The surface that the binder covered was mostly helical: a strip of leucine and isoleucine side chains, bordered by polar and charged residues, with the start of the chain nearby. It belonged to a CdvA-like coiled-coil domain-containing protein from a Candidatus Bathyarchaeota archaeon, and the sequence used may be just one domain of that protein. Every structure and outcome here came from computation, and nothing was measured.

Target sequence: MFSWKASFEKINSEYETVLKKRQALNNLYNSGRISRFTFELFDKEMEEALTEIEKKKNILLEKMAAKFKEVEEQIRILERLLANYEIQYVGGEISEEDYQREIALLSMGLENARKELGIIKETMDRLTSDAKTVEVKTEAEPQTGNASETLTVEAKTEGQNLGN

Starting design, a minibinder of 79 residues: SEIELLRESLKTMPGEEAIEIVFIAYDQLEDENGFEFSDDEQEEAERVYREAKEAGPDEARALLLAFVDRLEAALEAAQ

The binder's second helix made most of the starting contacts. Its Ile21 lay against target Leu78 and Leu105, and its Ile24 against target Gln74, Leu78 and Ala113. Farther along, binder Asp27, Asp31 and Glu32 formed salt bridges with target Lys67, Lys5 and Lys115, respectively. Each trial altered the best binder so far, called the current lead, and was compared with it.

## Trial 1: Ile24Asp

Under Ile24Asp, predicted affinity for the target went down. The isoleucine had rested on target Gln74, Leu78 and Ala113, whereas the variant could not be placed reliably on the target. A likely reason was the cost of taking a carboxylate out of water and into a largely nonpolar site. The starting design remained the current lead.

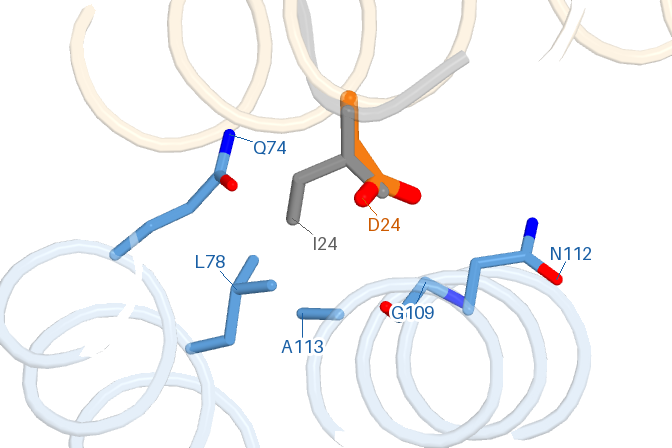
Ile24Asp, with the old side chain in gray, the new one in orange, and target residues including Gln74, Leu78 and Ala113 in blue. In every panel, a dashed line is a polar contact in that particular model; the text goes by what most predictions agree on, which may be fewer bonds.

## Trial 2: Glu17Asp

For Glu17Asp, the computed call was that binding was up. This change in the second helix kept the negative charge and removed one methylene group. Both side chains touched target Leu81, but binder Met13 now also reached target Tyr85. The shorter acid may have let this end of the interface fit more closely. Asp17 was carried forward.

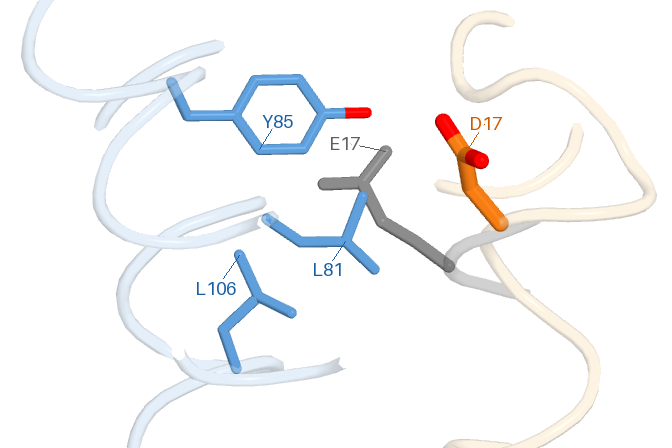
Glu17Asp beside target Leu81, Tyr85 and Leu106.

## Trial 3: Ile24Phe

The Ile24Phe variant was predicted to bind the target far worse. In the current lead, Ile24 sat against target Gln74, Leu78 and Gly109; with phenylalanine, no dependable binding arrangement emerged. Both residues are hydrophobic, so the loss suggested that a broad, rigid ring was the wrong size or shape for the site. Ile24 stayed.

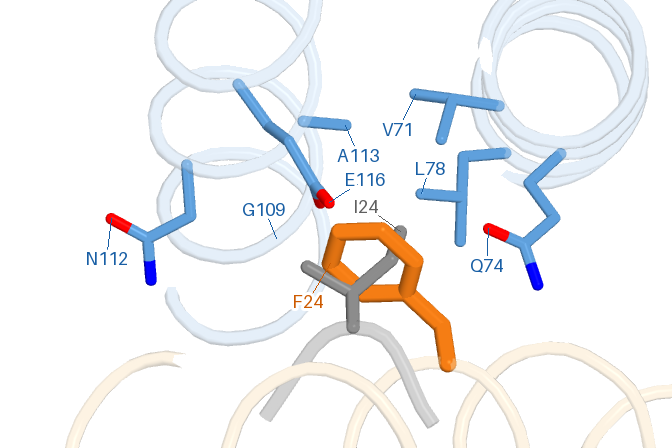
Ile24Phe among target residues including Gln74, Leu78, Gly109 and Ala113.

## Trial 4: Ser9Tyr, Gln28Thr and Tyr49Leu

Once Ser9Tyr, Gln28Thr and Tyr49Leu were made, the modelled interaction with the target was severely undermined. Binder Ser9, in the first helix, had hydrogen-bonded to target Glu102, and Gln28, in the second, to target Asn112. Tyr49, in the third, had touched target Met1. The variant's placement was uncertain. A bulky tyrosine or a short threonine could have disrupted those hydrogen bonds, but no single change could be blamed, and none was kept.

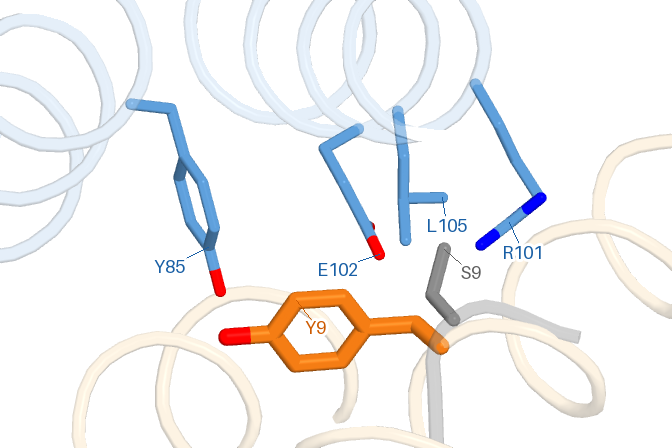
Ser9Tyr near target Tyr85, Arg101, Glu102 and Leu105, with the variant overlaid on the earlier design's pose.

## Trial 5: Leu5Gln, Ile24Trp and Glu30Thr

The mutant carrying Leu5Gln, Ile24Trp and Glu30Thr was expected to bind far less avidly than the current lead. Binder Leu5 had leaned on target Arg101 and Leu105, Ile24 had occupied the site at target Leu78, and Glu30 had hydrogen-bonded to target Ser3. The new contacts could not be established. Crowding by tryptophan would agree with the phenylalanine result, although the other changes may also have hurt. All were dropped.

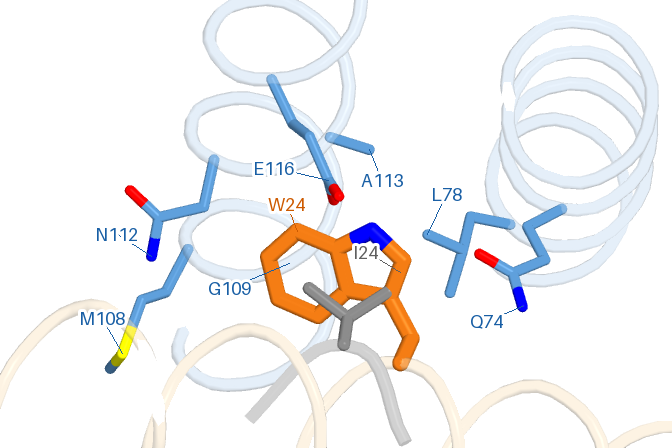
Ile24Trp among target residues including Gln74, Leu78, Met108 and Gly109.

## Trial 6: Met13Leu

Under Met13Leu, computed affinity fell sharply. From a loop in the binder, Met13 had reached target Tyr85 and Glu102, but the leucine variant had no well-defined position on the target. Methionine is slender and flexible, and the shorter, branched leucine may have fitted the space poorly or disturbed the loop. Met13 was retained.

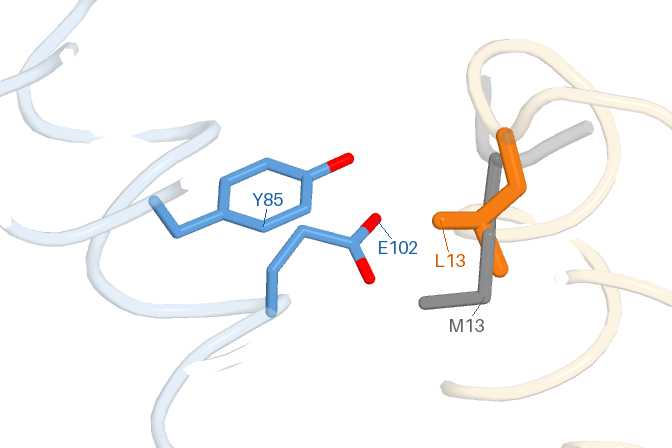
Met13Leu beside target Tyr85 and Glu102.

## Trial 7: Asp17Gln

The prediction for Asp17Gln was that binding was down. Glutamine preserved the contact with target Leu81 and added a hydrogen bond to target Tyr85, while binder Met13 lost its contact with that tyrosine. An added hydrogen bond therefore did not guarantee a gain. Since glutamate had also fared worse than aspartate, the position seemed to prefer the shorter side chain, and Asp17 stayed.

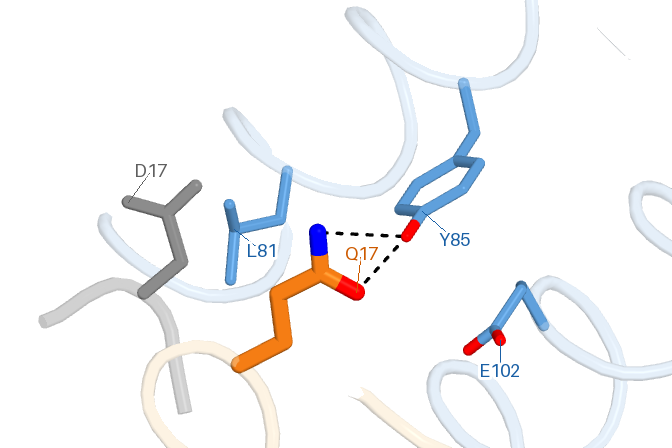
Asp17Gln with target Leu81, Tyr85 and Glu102.

## Trial 8: Glu20Ile

The Glu20Ile variant was predicted to bind about as well as the current lead. Glu20, in the binder's second helix, had hydrogen-bonded to target Gln74 and lain against it and Ile77; isoleucine only grazed Ile77. Other contacts were traded: binder Gln28 gained a hydrogen bond to the backbone of target Gly109, for example, while binder Met13 left target Tyr85. Gains and losses may have cancelled, and the change was not adopted.

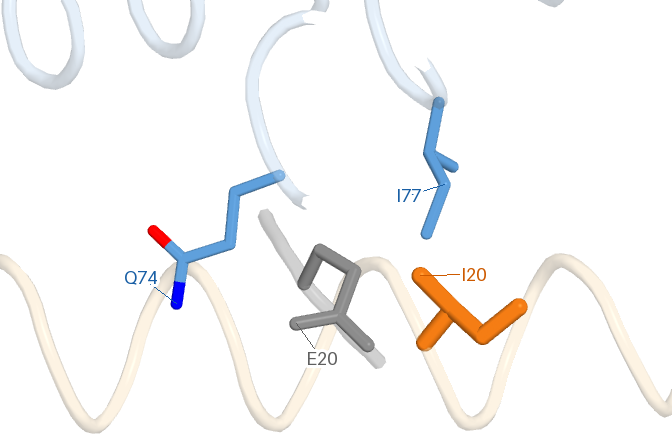
Glu20Ile next to target Gln74 and Ile77.

## Trial 9: Ala25Phe

Once Ala25Phe was made, the predicted interaction was strengthened. Alanine at this position in the second helix had made no lasting contact, whereas phenylalanine reached target Leu105 and Gly109. Glycine has no side chain and leaves a shallow hollow on a helix, which the ring plausibly covered.

The binder also shifted. Its Ile21 gained contact with target Leu81, its Ile24 met target Ile77, and its Glu2 hydrogen-bonded to target Asn112. Hydrogen bonds from binder Thr12 to target Glu102 and binder Glu20 to target Gln74 disappeared, as did the contact of binder Met13 with target Tyr85. This variant became the current lead.

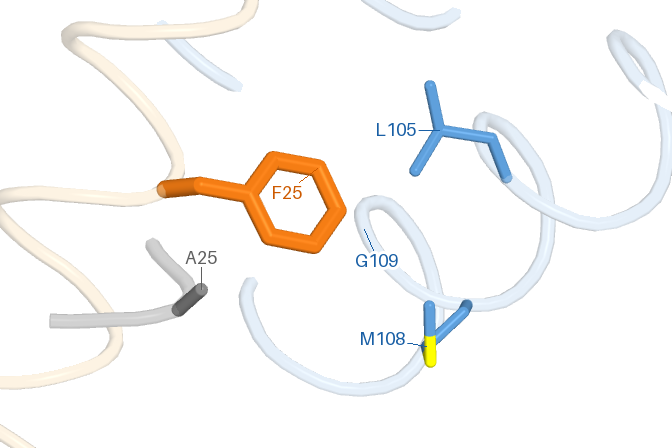
Ala25Phe with target Leu105, Met108 and Gly109.

## Trial 10: Glu41Gln

The Glu41Gln mutant was expected to bind much as the current lead did. Neither residue at this position in the third helix engaged the target consistently, which probably explained why removing the charge mattered little. Elsewhere, binder Glu20 settled against target Ile77 and binder Glu36 let go of target Ser3. Glu41 was retained.

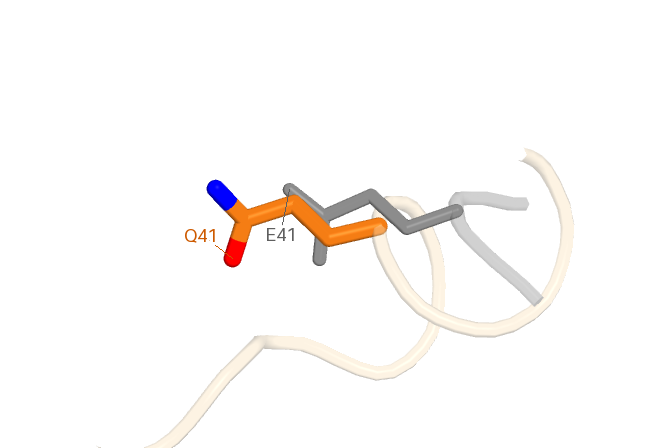
Glu41Gln, with no target residue near enough to be drawn.

## Trial 11: Glu2Leu, Leu5Glu and Asp17Tyr

Under Glu2Leu, Leu5Glu and Asp17Tyr, modelled affinity dropped steeply. In the binder's first helix, Glu2 had touched target Met108 and hydrogen-bonded to Asn112, but leucine merely brushed target Leu105. Binder Leu5 had covered target Ala104 and Leu105, while glutamate scarcely reached target Arg101 and Leu105. The new Tyr17 kept contact with target Leu81 and added Ile77, and the binder moved. Putting a charge opposite a nonpolar patch was one plausible cause, though not an isolated one. The changes were discarded.

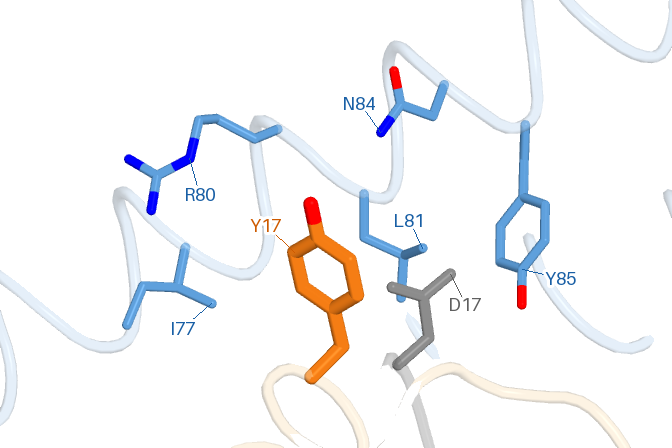
Asp17Tyr near target Ile77, Arg80, Leu81, Asn84 and Tyr85.

## Trial 12: Ser9Trp

For Ser9Trp, the computed verdict was weaker binding. Like serine, tryptophan hydrogen-bonded to target Glu102, and it also pressed against that residue and target Leu105. Binder Asp17 even gained a salt bridge to target Arg80. However, binder Glu2 lost its hydrogen bond to target Asn112, and binder Leu5 and Ile21 parted from target Ala104 and Leu106, respectively. The large ring may have won local contact at the expense of the wider fit. Ser9 stayed.

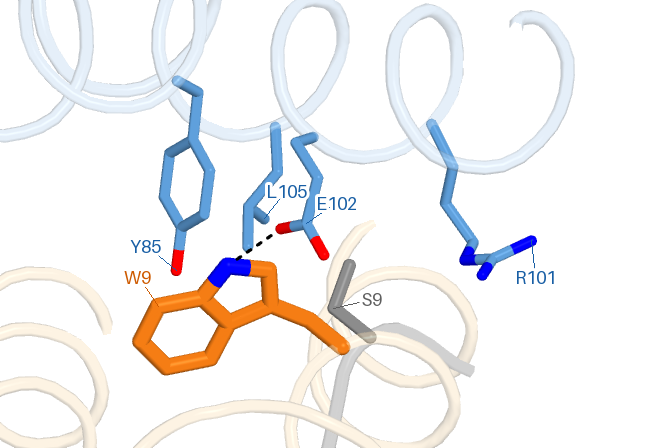
Ser9Trp beside target Tyr85, Arg101, Glu102 and Leu105.

## Trial 13: Glu8Gln, Phe25Asn and Glu30Lys

The variant with Glu8Gln, Phe25Asn and Glu30Lys was predicted to bind far worse. Binder Glu8 had only skimmed target Arg101, Phe25 had covered target Leu105 and Gly109, and Glu30 had touched target Met1. No trustworthy complex was obtained for the variant. Exchanging the ring for a small polar amide probably gave up the benefit of Phe25, but the other changes, including a charge reversal, could have contributed. None was carried forward.

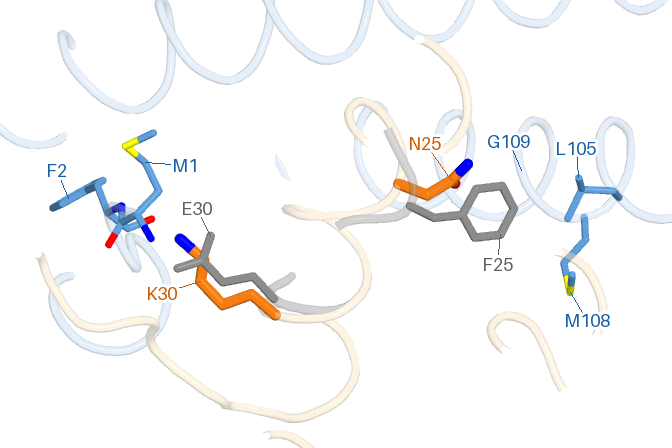
Phe25Asn and Glu30Lys near target residues including Met1, Leu105 and Gly109, with the variant overlaid on the earlier design's pose.

## Trial 14: Glu20Asp

Once Glu20Asp was made, the modelled interaction was essentially preserved. Glutamate had made only glancing contact with target Ile77, and aspartate rested against it more fully. Together with the isoleucine result, this suggested a tolerant position where a little more or less contact made no clear difference. The current lead was unchanged.

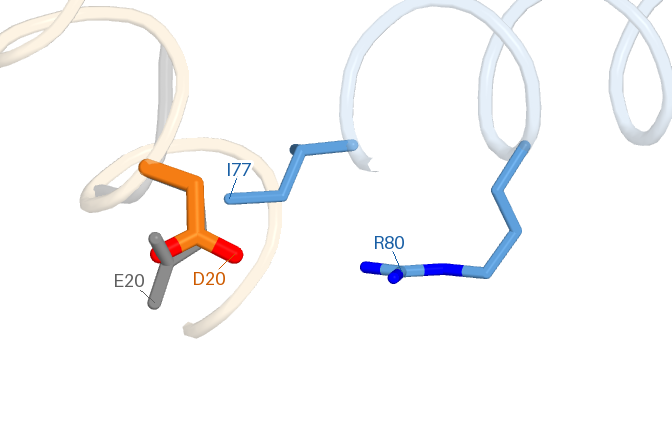
Glu20Asp next to target Ile77 and Arg80.

## Trial 15: Glu8Ser

The Glu8Ser mutant was expected to bind about as avidly as the current lead. Both side chains, projecting from the first helix, just grazed target Arg101. The glutamate had formed no salt bridge with that arginine, so there was presumably little to lose with its charge. Glu8 remained.

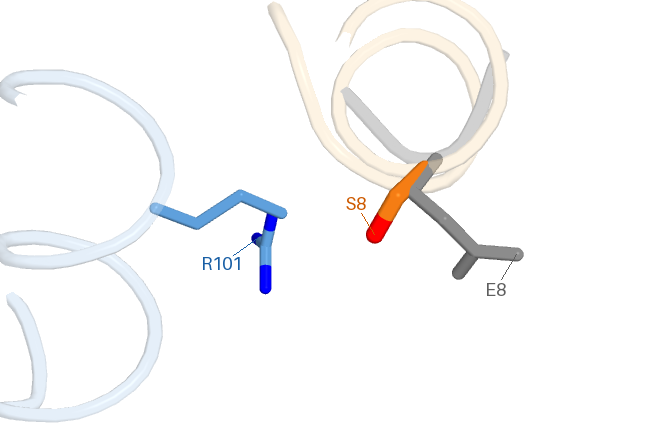
Glu8Ser beside target Arg101.

## Trial 16: Glu2Lys, Leu5Val and Ile24Leu

Under Glu2Lys, Leu5Val and Ile24Leu, predicted affinity went down a long way. Binder Lys2 still touched target Met108 but lacked the hydrogen bond to Asn112. The smaller Val5 held target Leu105 but no longer reached Ala104. Binder Leu24 kept target Gln74 and Leu78 while exchanging Ile77 for Gly109, and binder Asp27 lost its hydrogen bond to target Gln74. Several small mismatches in shape or charge may have added up, although their shares could not be separated. The set was rejected.

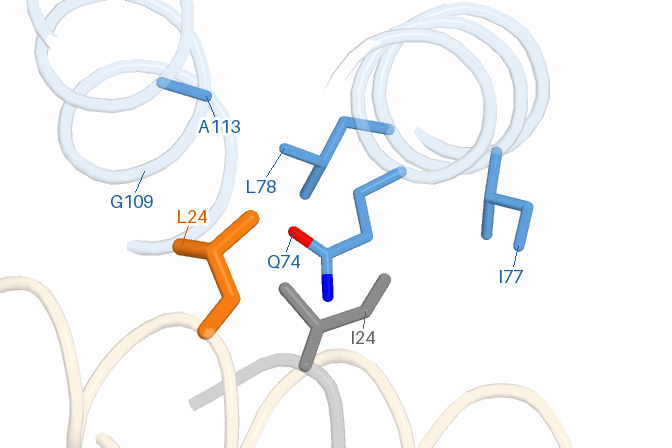
Ile24Leu among target Gln74, Ile77, Leu78, Gly109 and Ala113.

## Trial 17: Glu2Pro, Glu20Asp and Glu32Val

The computed call for Glu2Pro, Glu20Asp and Glu32Val was that binding was up. Binder Pro2 kept the contact with target Met108 without the hydrogen bond to Asn112, and binder Asp20 sat more fully on target Ile77. In the second helix, Val32 lay against target Asn112, to which glutamate had hydrogen-bonded. Binder Asp17 gained a salt bridge to target Arg80, binder Asp27 lost one to target Lys67, and binder Asp31 was no longer close to target Glu116.

Relief of repulsion between those last two acids may have helped, and proline is often well tolerated at the start of a helix. Glu20Asp alone had been neutral, but the gain could not be assigned to any one change. All three entered the current lead.

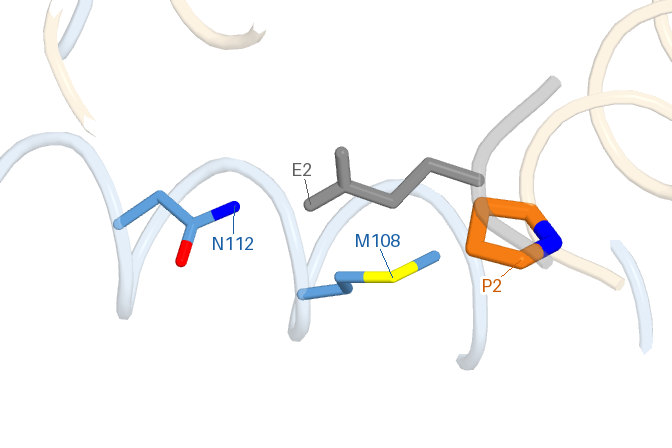
Glu2Pro with target Met108 and Asn112.

## Trial 18: Pro2Glu, Asn33His and Glu54Ala

The variant with Pro2Glu, Asn33His and Glu54Ala was predicted to bind about equally well. Binder Glu2 stayed on target Met108 and recovered its hydrogen bond to target Asn112. Binder His33 brushed that asparagine, where Asn33 had made no lasting contact, and position 54 in the third helix remained outside the interface. Binder Asp31 again approached target Glu116, perhaps offsetting the restored bond. The changes were not kept.

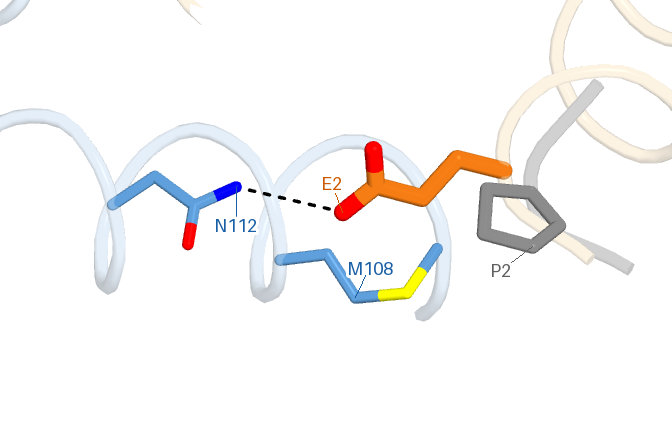
Pro2Glu with target Met108 and Asn112.

## The resulting design

The best design overall came from trial 17 and was predicted to bind far better than the start. It carried Glu2Pro, Glu17Asp, Glu20Asp, Ala25Phe and Glu32Val.

Final sequence: SPIELLRESLKTMPGEDAIDIVFIFYDQLEDVNGFEFSDDEQEEAERVYREAKEAGPDEARALLLAFVDRLEAALEAAQ

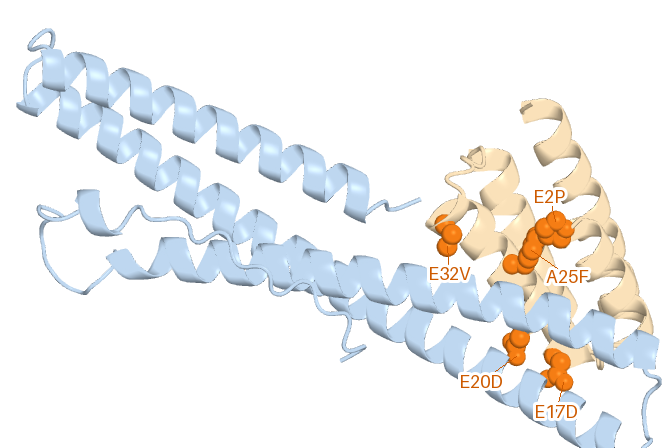
The whole final complex, with the target in pale blue, the binder in pale orange, and side chains that differ from the start as orange spheres.

## What this target wanted from a binder

The predictions favored a hydrophobic face on the binder's second helix, with Ile21 on target Leu81 and Leu106, and Ile24 on target Gln74, Ile77 and Leu78. They preferred phenylalanine to alanine at position 25, although that ring was not among the final design's steady contacts, so part of its benefit may have lain in repositioning the binder. From the first helix, Leu5 and Leu6 extended the nonpolar face over target Leu105.

Around that face, the predictions favored short polar side chains at binder positions 9 and 17: serine facing target Glu102, and aspartate beside target Arg80 and Leu81. They also preferred methionine to leucine at loop position 13. Binder Gln28 hydrogen-bonded to target Gly109 and Asn112, and binder Asp31 paired with target Lys67, though neither was tested alone. Binder positions 8, 20 and 41 tolerated the single changes tried.

The predictions argued against an acid or an aromatic ring at binder position 24, bulk at 9 and longer side chains at 17. Less certainly, because the changes came in groups, they also argued against polar or smaller replacements for Leu5 and Phe25.